The target is a nuclear transport factor 2 family protein from the Terrabacteria group.

Target sequence: MSLLADHVRRFNEGVRTGDFSTMAAAFTEDAEMHFEGVPAGPFLGRDAIEAAYREQPPDDEVEIIGSEERDGVVIARYAWRRDNGRKAGEMRLYPRNRHIRKLVVTFE

Starting antibody Fv, numbered sequentially along each chain: VH: EVQLVESGGGLVQPGGSLRLSCAASGFTFSRYEMHWVRQAPGKGLEWVAYINPRSGSTSYADSVKGRFTISADTSKNTAYLQMNSLRAEDTAVYYCARDEIRFFFDSWLAYWGQGTLVTVSS VL: DIQMTQSPSSLSASVGDRVTITCRASQSNVRFVAWYQQKPGKAPKLLIYSSSRLQSGVPSRFSGSRSGTDFTLTISSLQPEDFATYYCQQNSYPPYTFGQGTKVEIK

The two are predicted to dock like this:
């Protein structure tokens, strides 16, 4: 039962259903989502995060190909399922209790 | 199998109107953005418009804004391009395409229709 | 608007040659491009997505790379069936602009 595994499961459910509300609900109300090195975000607040995914929903699922925890931050390497395990980048997940306060996504 | 089939092209006079259709099959239509891309004879590709069929969100190239309207009917799995006030420079093969998206800023047009020719001439 | 400046506009090469086509983004915030091949009378075909990822079914002689605002498509050993026009496109920031195309002719 990890916050990372739950986030990935909820993200992948959103991809399958087109509904990202369950994923967004796992973020704190004041959560931040950052995408490094691209002209997107940061998305500030749970509602902004959900709106971003609703407007342009991803069309593939992700897998975690490795993870570690350092100083309370979960660092995960992810891959898109249709990319045959090829590393796409990293996620850095900052928990607050059983919710996500901040998520930083990077790209290869 | 994903298929996109354009229809509705033809000869039209300047100032006229035409509606193109893009019939889609083999995927959950409402989950993907649909695009129109055109190519004038002997010229390169020009992006025209997109629509998110679920939210109704749209965007247009400046060259067609105010004259063209993209729409979608999810009950018919069909996207449309209503073209009004047509000009000679709108003469092109019009393709519909479905994108694939990883995150909002990383997308590409993975599936294309065969195109339909629009000729605007007197 | 983001301009994608593609070069060269055309080239002639022999079977087996290495061919490189360059697309320059007008803004440094473009991270990802797609590359398409188009043969006469046909719809474009996706070759490369996410700047460097090879689409399924595309021969491995095709590759893509990025250096800053410069994006390249490379054909490592040109084949007769590679006679076509090639386009780059950015899809991160509307309008989703294409390069003007590169026509590759086989000697």
């Amino acid at each position: 039962m990890s916050l990372l595994a739950d986030h990935v499961r909820r993200f992948n459910e959103g991809v399958r259903t087109g509904d990202f509300s369950t994923m967004a609900a796992a973020f704190t109300e004041d959560a931040e989502m950052h995408f490094e090195g691209v002209p997107a975000g940061p998305f500030l607040g749970r509602d902004a995060i959900e709106a971003a995914y609703r407007e342009q929903p991803p069309d593939d699922e992700v897998e975690i190909i490795g993870s570690e925890e350092r100083d309370g931050v979960v660092i995960a390497r992810y891959a898109w399922r249709r990319d045959n395990g090829r590393k796409a980048g990293e996620m850095r997940l900052y928990p607050r209790n059983r919710h996500i306060r901040k998520l930083v996504v990077t790209f290869e | 199998e994903v298929q996109l089939v354009e229809s509705g092209g033809g000869l039209v006079q300047p100032g006229g109107s035409l509606r193109l259709s893009c019939a889609a099959s083999g995927f959950t239509f409402s989950r993907y953005e649909m695009h129109w891309v055109r190519q004038a004879p002997g010229k390169g590709l020009e992006w025209v418009a997109y629509i998110n069929p679920r939210s109704g969100s749209t965007s247009y190239a400046d060259s067609v804004k105010g004259r063209f309207t993209i729409s979608a009917d999810t009950s018919k799995n069909t996207a449309y391009l209503q073209m009004n006030s047509l000009r000679a420079e709108d003469t092109a093969v019009y393709y519909c395409a479905r994108d694939e998206i990883r995150f909002f800023f990383d997308s590409w047009l993975a599936y294309w229709g065969q195109g339909t020719l629009v000729t605007v001439s007197s | 608007d983001i301009q994608m400046t593609q070069s060269p506009s055309s080239l002639s090469a022999s079977v087996g040659d290495r061919v490189t086509i360059t697309c320059r983004a007008s803004q440094s915030n473009v991270r990802f491009v797609a590359w398409y091949q188009q043969k006469p009378g046909k719809a474009p075909k996706l070759l490369i997505y996410s700047s460097s990822r090879l689409q399924s079914g595309v021969p491995s002689r095709f590759s893509g790379s990025r250096s800053g605002t410069d994006f390249t498509l490379t054909i490592s050993s040109l084949q007769p069936e590679d006679f076509a026009t090639y386009y780059c496109q950015q899809n991160s920031y509307p309008p989703y602009t294409f390069g003007q195309g590169t026509k590759v002719e086989i000697k």

All structures and binding outcomes described here come from computation, and none has been measured.

## Round 1: VH Phe104

The first substitution is VH p.Phe104Ile, in CDR-H3. The phenylalanine lies against a largely aromatic patch of the target formed by Phe35, Phe43, Ala52, Tyr53 and Gln56.

Predicted affinity is lower, and the starting design stays in place. Isoleucine keeps Phe43 and Gln56 and picks up target Ala40, but no longer reaches Phe35, Ala52 or Tyr53. Both side chains are hydrophobic, so the likely difference is shape: a short, branched group cannot cover the surface that a flat ring does.

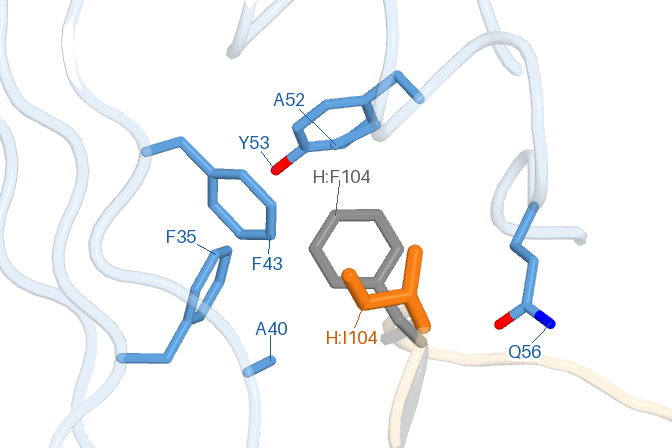
VH p.Phe104Ile is shown with target Phe35, Ala40, Phe43, Ala52, Tyr53 and Gln56, with the old side chain in gray, the new one in orange and target residues in blue. Here and below, any dashes link polar atoms that lie close in one sampled model; the text counts only contacts that most of the models share.

## Round 2: VH Glu33

VH p.Glu33Tyr replaces an acidic residue in CDR-H1 that makes only slight contact with target Glu55 and Gln56.

Predicted affinity is essentially unchanged, and the substitution is not kept. Tyrosine rests against both residues and hydrogen-bonds to the side chain and backbone of Glu55. Elsewhere, VH Phe104 gains contact with target Ala40 and VH Phe105 with target Pro39, while VH Arg31 loses its contact with target Thr17. The gains may be offset by the cost of accommodating a bulky ring. A richer set of contacts does not by itself make a better design.

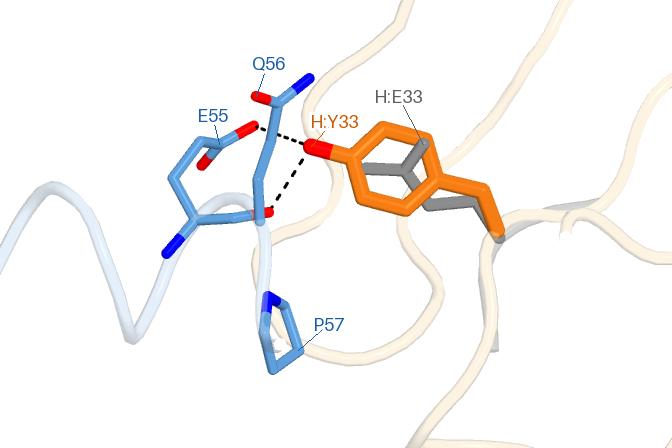
VH p.Glu33Tyr is shown beside target Glu55, Gln56 and Pro57.

## Round 3: VL Arg31

In CDR-L1, VL p.Arg31Val changes an arginine that leans on target Val38 and hydrogen-bonds to the backbone of target Glu108.

The result is a predicted gain, and this variant becomes the best design so far. Valine keeps the Val38 contact and gives up the hydrogen bond, while VH Arg102 loses its close packing with target Asp60. A compact nonpolar side chain probably suits the hydrophobic loop around Val38 better than a long charged one. Arginine is costly to immobilize and strip of water, and its hydrogen bond may not repay that cost.

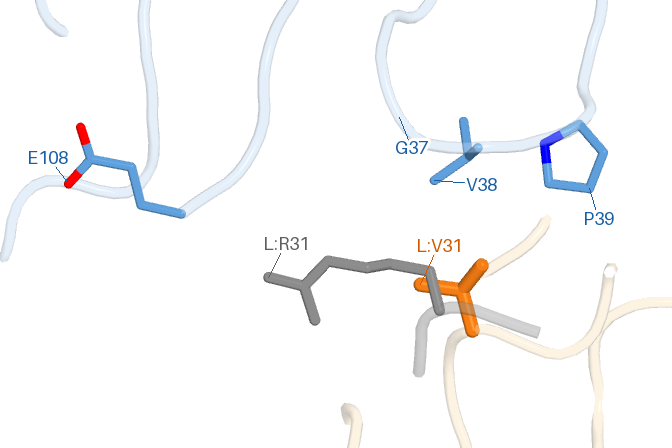
VL p.Arg31Val is shown with target Gly37, Val38, Pro39 and Glu108.

## Round 4: VH Glu100

VH p.Glu100Asp shortens a CDR-H3 side chain by one methylene group while preserving its charge. The glutamate lies against target Asp59 and forms a salt bridge with target Arg82.

This variant is expected to be a weaker binder and is set aside. Aspartate makes no salt bridge to Arg82, yet its negative charge sits close to that of Asp59. The neighboring VH Ile101 also loses contact with target Pro58. The shorter acid seems to suffer the repulsion without reaching the compensating positive charge, which shows how much a conservative substitution can matter.

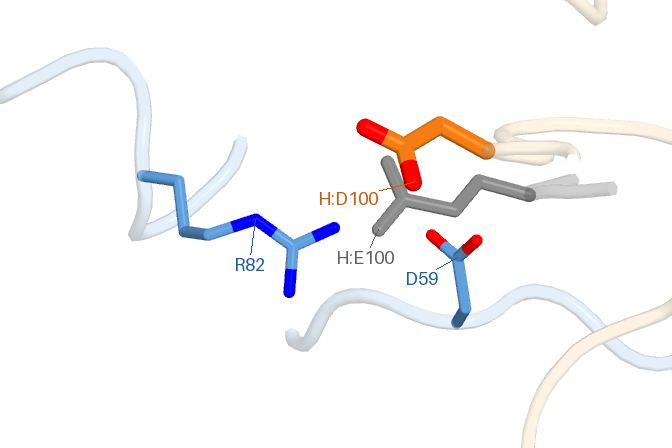
VH p.Glu100Asp is shown with target Asp59 and Arg82.

## Round 5: VH Ile101

One residue along CDR-H3 comes VH p.Ile101Lys. The isoleucine contacts target Gln56 and Pro58, and its backbone hydrogen-bonds to target Asp59, including a main-chain to main-chain bond.

There is no clear predicted gain or loss, so isoleucine stays. Lysine preserves the backbone bonds and the Gln56 contact, adds a hydrogen bond to Gln56 and lets go of Pro58. VH Arg54 gains contact with target Thr17 and VL Arg53 bonds to the backbone of target Glu108, but the salt bridge from VH Glu100 to target Arg82 disappears. These changes plausibly cancel, with the backbone bonds holding the loop in place for either side chain.

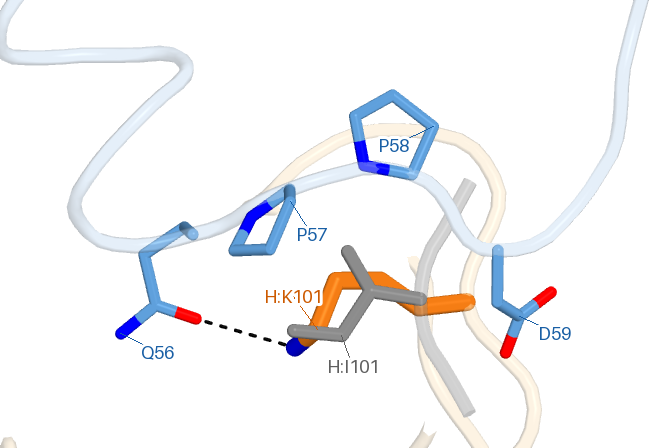
VH p.Ile101Lys is shown along target Gln56, Pro57, Pro58 and Asp59.

## Round 6: VL Phe32

VL p.Phe32Glu exchanges an aromatic ring in CDR-L1 for an acid. In the best design so far, this phenylalanine only grazes target Val38.

Predicted affinity is far lower, and the substitution is dropped. Glutamate finds no lasting partner on the target. VH Ile101 loses target Gln56, VL Asn29 loses target Pro39, and VL Tyr49 loses its hydrogen bond to target Asp83. The ring's slight direct contact cannot explain so large an effect. Because the losses span both chains, it may support the arrangement of the binding loops, and a charge beside a nonpolar patch may add a further penalty.

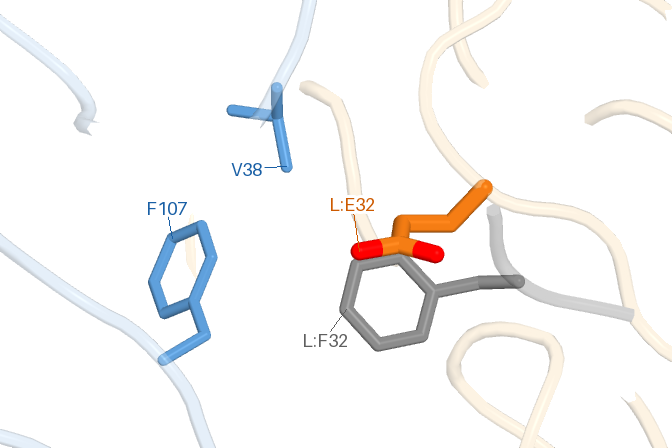
VL p.Phe32Glu is shown near target Val38 and Phe107.

## Round 7: VH Glu33

VH p.Glu33Asn puts a small neutral amide in place of the CDR-H1 glutamate, which still only brushes target Glu55 and Gln56.

Predicted affinity is higher, and Asn33 joins VL Val31 in the best design so far. The asparagine hydrogen-bonds to Gln56 and to the backbone of Glu55. VH Asn52 gains a bond to the backbone of target Arg54 and VH Ile101 gains contact with target Pro57, although VH Glu100 now sits close to the like charge of target Asp59.

Removing an acid near Glu55 is unlikely to be the whole explanation, since tyrosine also does that, without benefit, in round 2. Asparagine probably succeeds by offering hydrogen bonds with little bulk, letting nearby residues settle against the end of the target's helix.

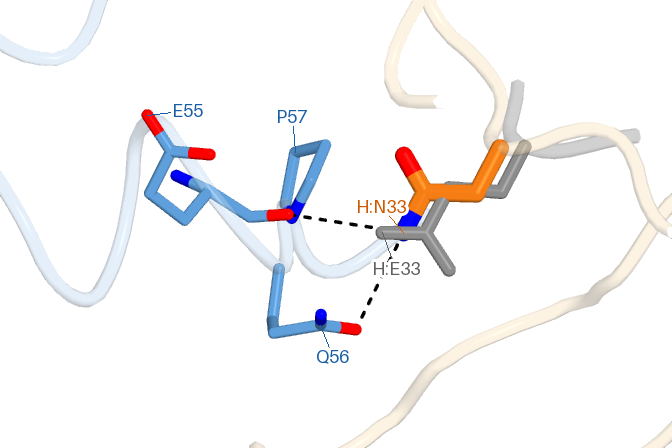
VH p.Glu33Asn is shown beside target Glu55, Gln56 and Pro57.

## Round 8: VH Arg54

In CDR-H2, VH p.Arg54Gln removes the charge from a residue that has only marginal contact with target Gly18.

The variant is expected to bind about as well as the best design so far and is not adopted. Glutamine is just as loosely engaged with Gly18, and VH Phe105 loses contact with target Ala40. In this pose the side chain appears to contribute little, so exchanging one long polar residue for another has little effect.

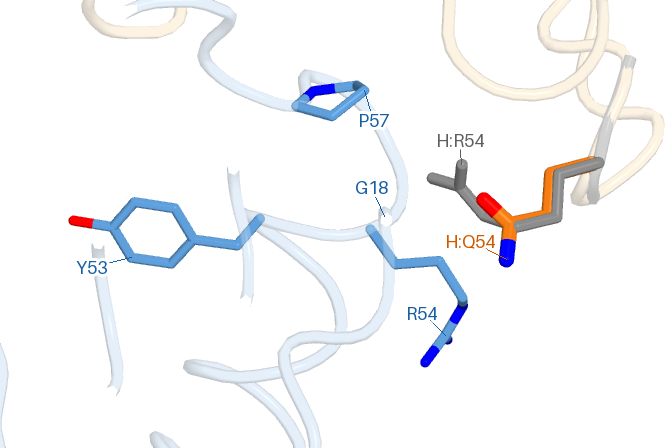
VH p.Arg54Gln is shown with target Gly18, Tyr53, Arg54 and Pro57.

## Round 9: VH Arg102

VH p.Arg102Gly removes an entire side chain from CDR-H3. The arginine forms salt bridges with target Asp60 and Asp83 and lies against target Trp80, while also sitting near the positive charge of target Arg82.

The variant is expected to be a stronger binder and becomes the best design so far. Glycine itself only skims target Pro58 and Asp60, but the pose shifts. VH Arg31 leaves target Arg16 and Thr17 and hydrogen-bonds to the backbone of target Pro57 and Pro58. VH Arg54 comes to rest on Pro57, and VH Asn52 loses its bond to the backbone of target Arg54.

The CDR-H3 phenylalanines are also seated differently. VH Phe105 now occupies the patch that VH Phe104 holds in round 1, while Phe104 meets target Phe35, Val38, Val105 and Phe107. VL Arg53 engages Asp60, Asp83 and Trp80, the former partners of Arg102. Glycine's small size and backbone freedom probably permit this new fit, and relief of the repulsion with Arg82 may help.

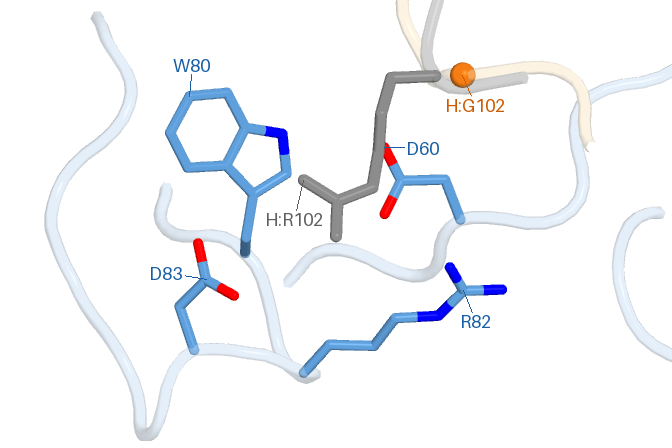
VH p.Arg102Gly is shown with target Asp60, Trp80, Arg82 and Asp83.

## Round 10: VL Ser92

VL p.Ser92Ile places a larger, nonpolar side chain in CDR-L3, where serine makes only glancing contact with target Pro39.

Predicted affinity holds level, and serine is retained. Isoleucine does settle against Pro39. That proline is already contacted by VL Tyr93, so additional nonpolar surface here may have little left to contribute.

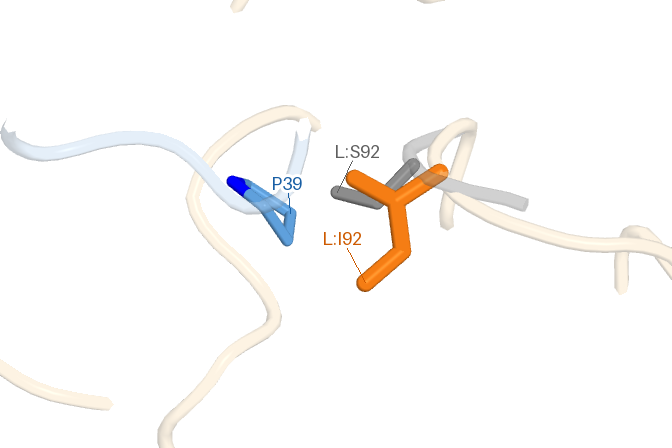
VL p.Ser92Ile is shown next to target Pro39.

## Round 11: VH Phe105

VH p.Phe105Ser swaps a CDR-H3 ring for a small polar group. In the current pose, the phenylalanine sits among target Phe35, Phe43, Ala52, Tyr53 and Gln56.

A large predicted loss follows, and Phe105 stays. The variant cannot be placed reliably on the target, so no new contacts can be described. Serine would presumably leave the aromatic patch unfilled. This agrees with round 1, where replacing the ring that then occupies the same patch is also unfavorable.

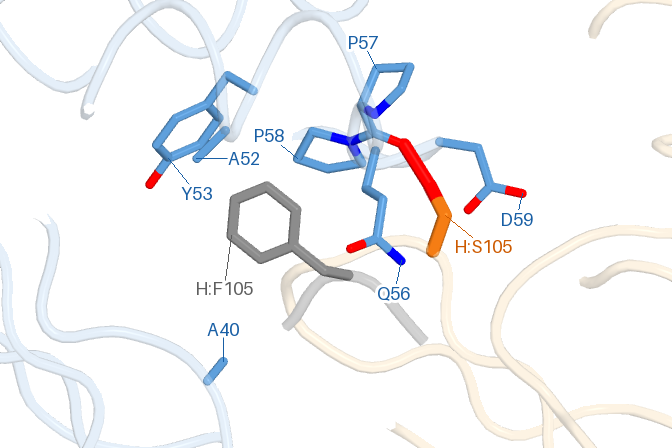
VH p.Phe105Ser is shown with target Ala40, Ala52, Tyr53, Gln56, Pro57, Pro58 and Asp59.

## Round 12: VH Phe103

VH p.Phe103Trp enlarges another CDR-H3 ring. This phenylalanine reaches into a pocket lined by target Phe11, Val62, Tyr78, Met91 and Val105. It also touches target Asp60 and hydrogen-bonds to it through its own backbone.

The variant is expected to be a much weaker binder and is discarded. Its position on the target is too uncertain for contacts to be read. A reasonable inference is that tryptophan's fused rings are too wide for the pocket.

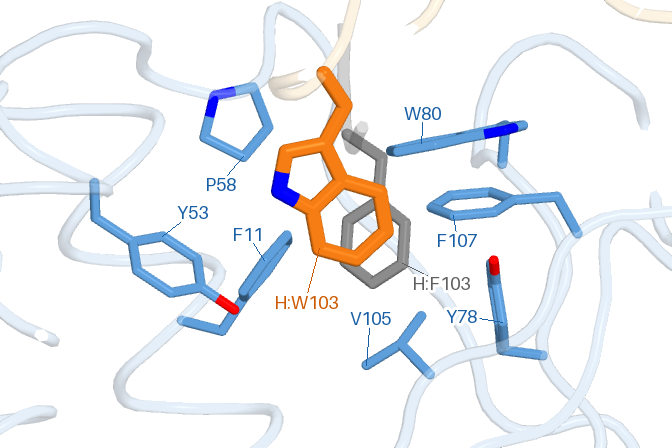
VH p.Phe103Trp is shown with target Phe11, Tyr53, Pro58, Tyr78, Trp80, Val105 and Phe107.

## Round 13: VL Tyr93

In CDR-L3, VL p.Tyr93Ser keeps a hydroxyl group but removes the ring that rests on target Pro39.

Predicted affinity is much lower, so tyrosine remains. No dependable binding arrangement emerges for the variant. Aromatic rings stack well against proline, and serine cannot supply that surface. So limited a contact does not fully explain the size of the loss, and the tyrosine may also brace the neighboring loops.

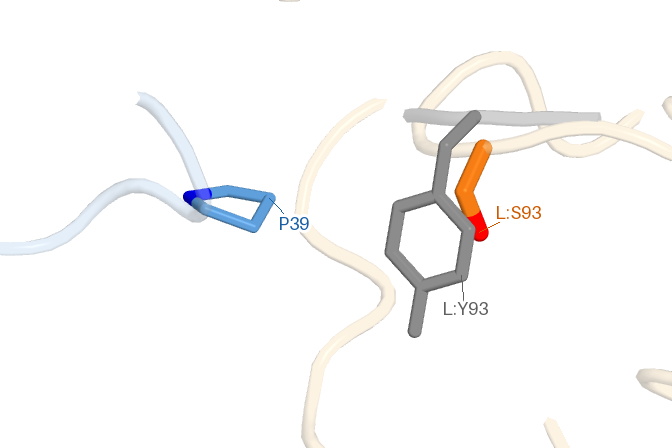
VL p.Tyr93Ser is shown near target Pro39, with the variant superimposed on the earlier design's pose.

## Round 14: VH Ile101

VH p.Ile101Arg introduces a long cation into CDR-H3. The isoleucine now lies along target Gln56, Pro57 and Pro58 and shares a main-chain hydrogen bond with target Asp59.

The outcome is a predicted loss, and the best design so far is unchanged. Arginine keeps Gln56, Pro57 and the backbone bond but loses Pro58. VH Phe103 gains target Trp80. VH Arg31 returns from the target's prolines to Arg16 and Thr17, and VH Arg54 leaves Pro57.

Part of the round 9 rearrangement is thus undone, which may account for the loss. Lysine is tolerated here in round 5, before that rearrangement, so the cause may be the new pose or arginine's bulk more than charge itself.

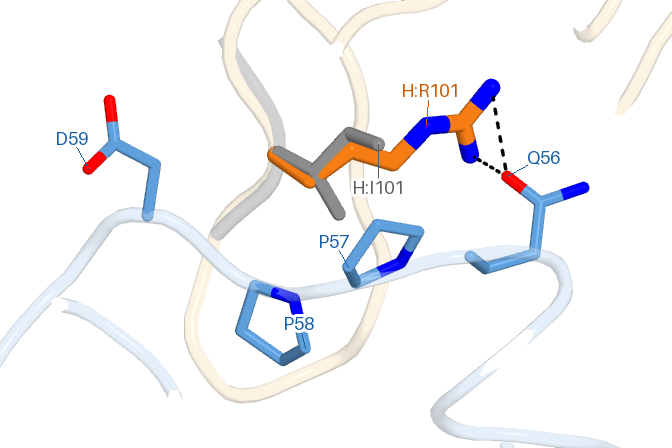
VH p.Ile101Arg is shown along target Gln56, Pro57, Pro58 and Asp59.

## Round 15: VH Phe103

VH p.Phe103Tyr adds a hydroxyl to the CDR-H3 ring that contacts target Phe11, Asp60, Val62, Tyr78, Met91 and Val105.

Predicted affinity is about the same, and phenylalanine is kept. Tyrosine holds on to Phe11, Val62, Tyr78 and Val105 and adds target Trp80, while losing Met91 and the interactions with Asp60. The backbone of VH Phe105 gains a hydrogen bond to target Gln56. Taken with round 12, this suggests that the pocket accepts a six-membered ring, with or without a hydroxyl, but not a broader one.

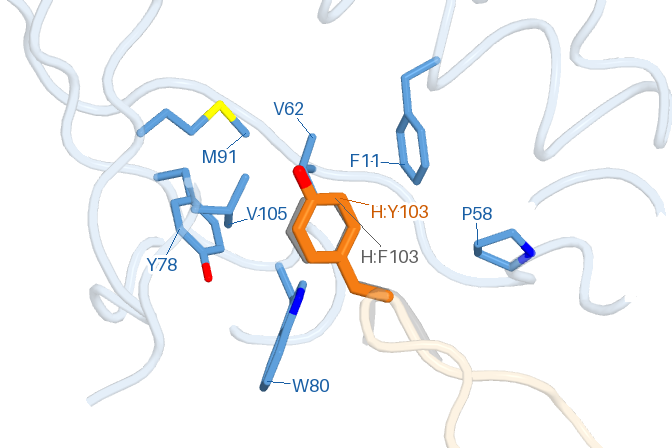
VH p.Phe103Tyr is shown with target Phe11, Pro58, Val62, Tyr78, Trp80, Met91 and Val105.

## The final design and what the target favors

The best design overall is the one from round 9, carrying VL p.Arg31Val, VH p.Glu33Asn and VH p.Arg102Gly. Its predicted affinity is far higher than that of the starting design, and its interface is modelled with confidence.

Final sequence: VH: EVQLVESGGGLVQPGGSLRLSCAASGFTFSRYNMHWVRQAPGKGLEWVAYINPRSGSTSYADSVKGRFTISADTSKNTAYLQMNSLRAEDTAVYYCARDEIGFFFDSWLAYWGQGTLVTVSS VL: DIQMTQSPSSLSASVGDRVTITCRASQSNVVFVAWYQQKPGKAPKLLIYSSSRLQSGVPSRFSGSRSGTDFTLTISSLQPEDFATYYCQQNSYPPYTFGQGTKVEIK

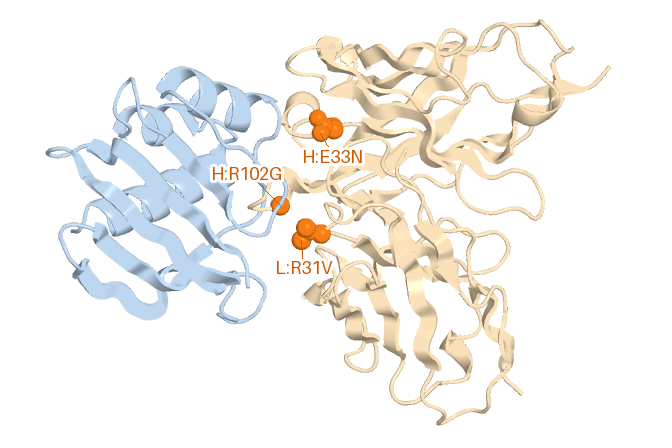
The final complex is shown with the target in pale blue, the binder in pale orange and the side chains that differ from the start as orange spheres.

The predictions favor an aromatic core in CDR-H3. VH 103 suits phenylalanine or tyrosine in the pocket around target Phe11, Val62 and Tyr78. Phenylalanines at VH 104 and 105 cover the surface from target Val38 and Phe107 across Phe35 to Phe43 and Tyr53. Beside them, glycine at VH 102 is preferred to arginine, despite the salt bridges that arginine makes.

Around that core, the target's Val38 and Pro39 loop favors a small hydrophobic residue at VL 31 and rings at VL 32 and 93. The stretch from target Glu55 to Asp59 favors a small neutral hydrogen-bonding residue at VH 33, isoleucine at VH 101 and an acid at VH 100 long enough to reach target Arg82. VL Arg53 supplies the positive partner for target Asp60 and Asp83, although no round tests it.

The predictions argue against replacing the interface rings with small or charged residues, widening VH 103 to tryptophan, shortening VH Glu100, or placing arginine at VH 101 in the final pose. Extra contacts from tyrosine at VH 33 or isoleucine at VL 92 bring no predicted benefit, whereas every retained substitution makes a side chain smaller and removes a charge.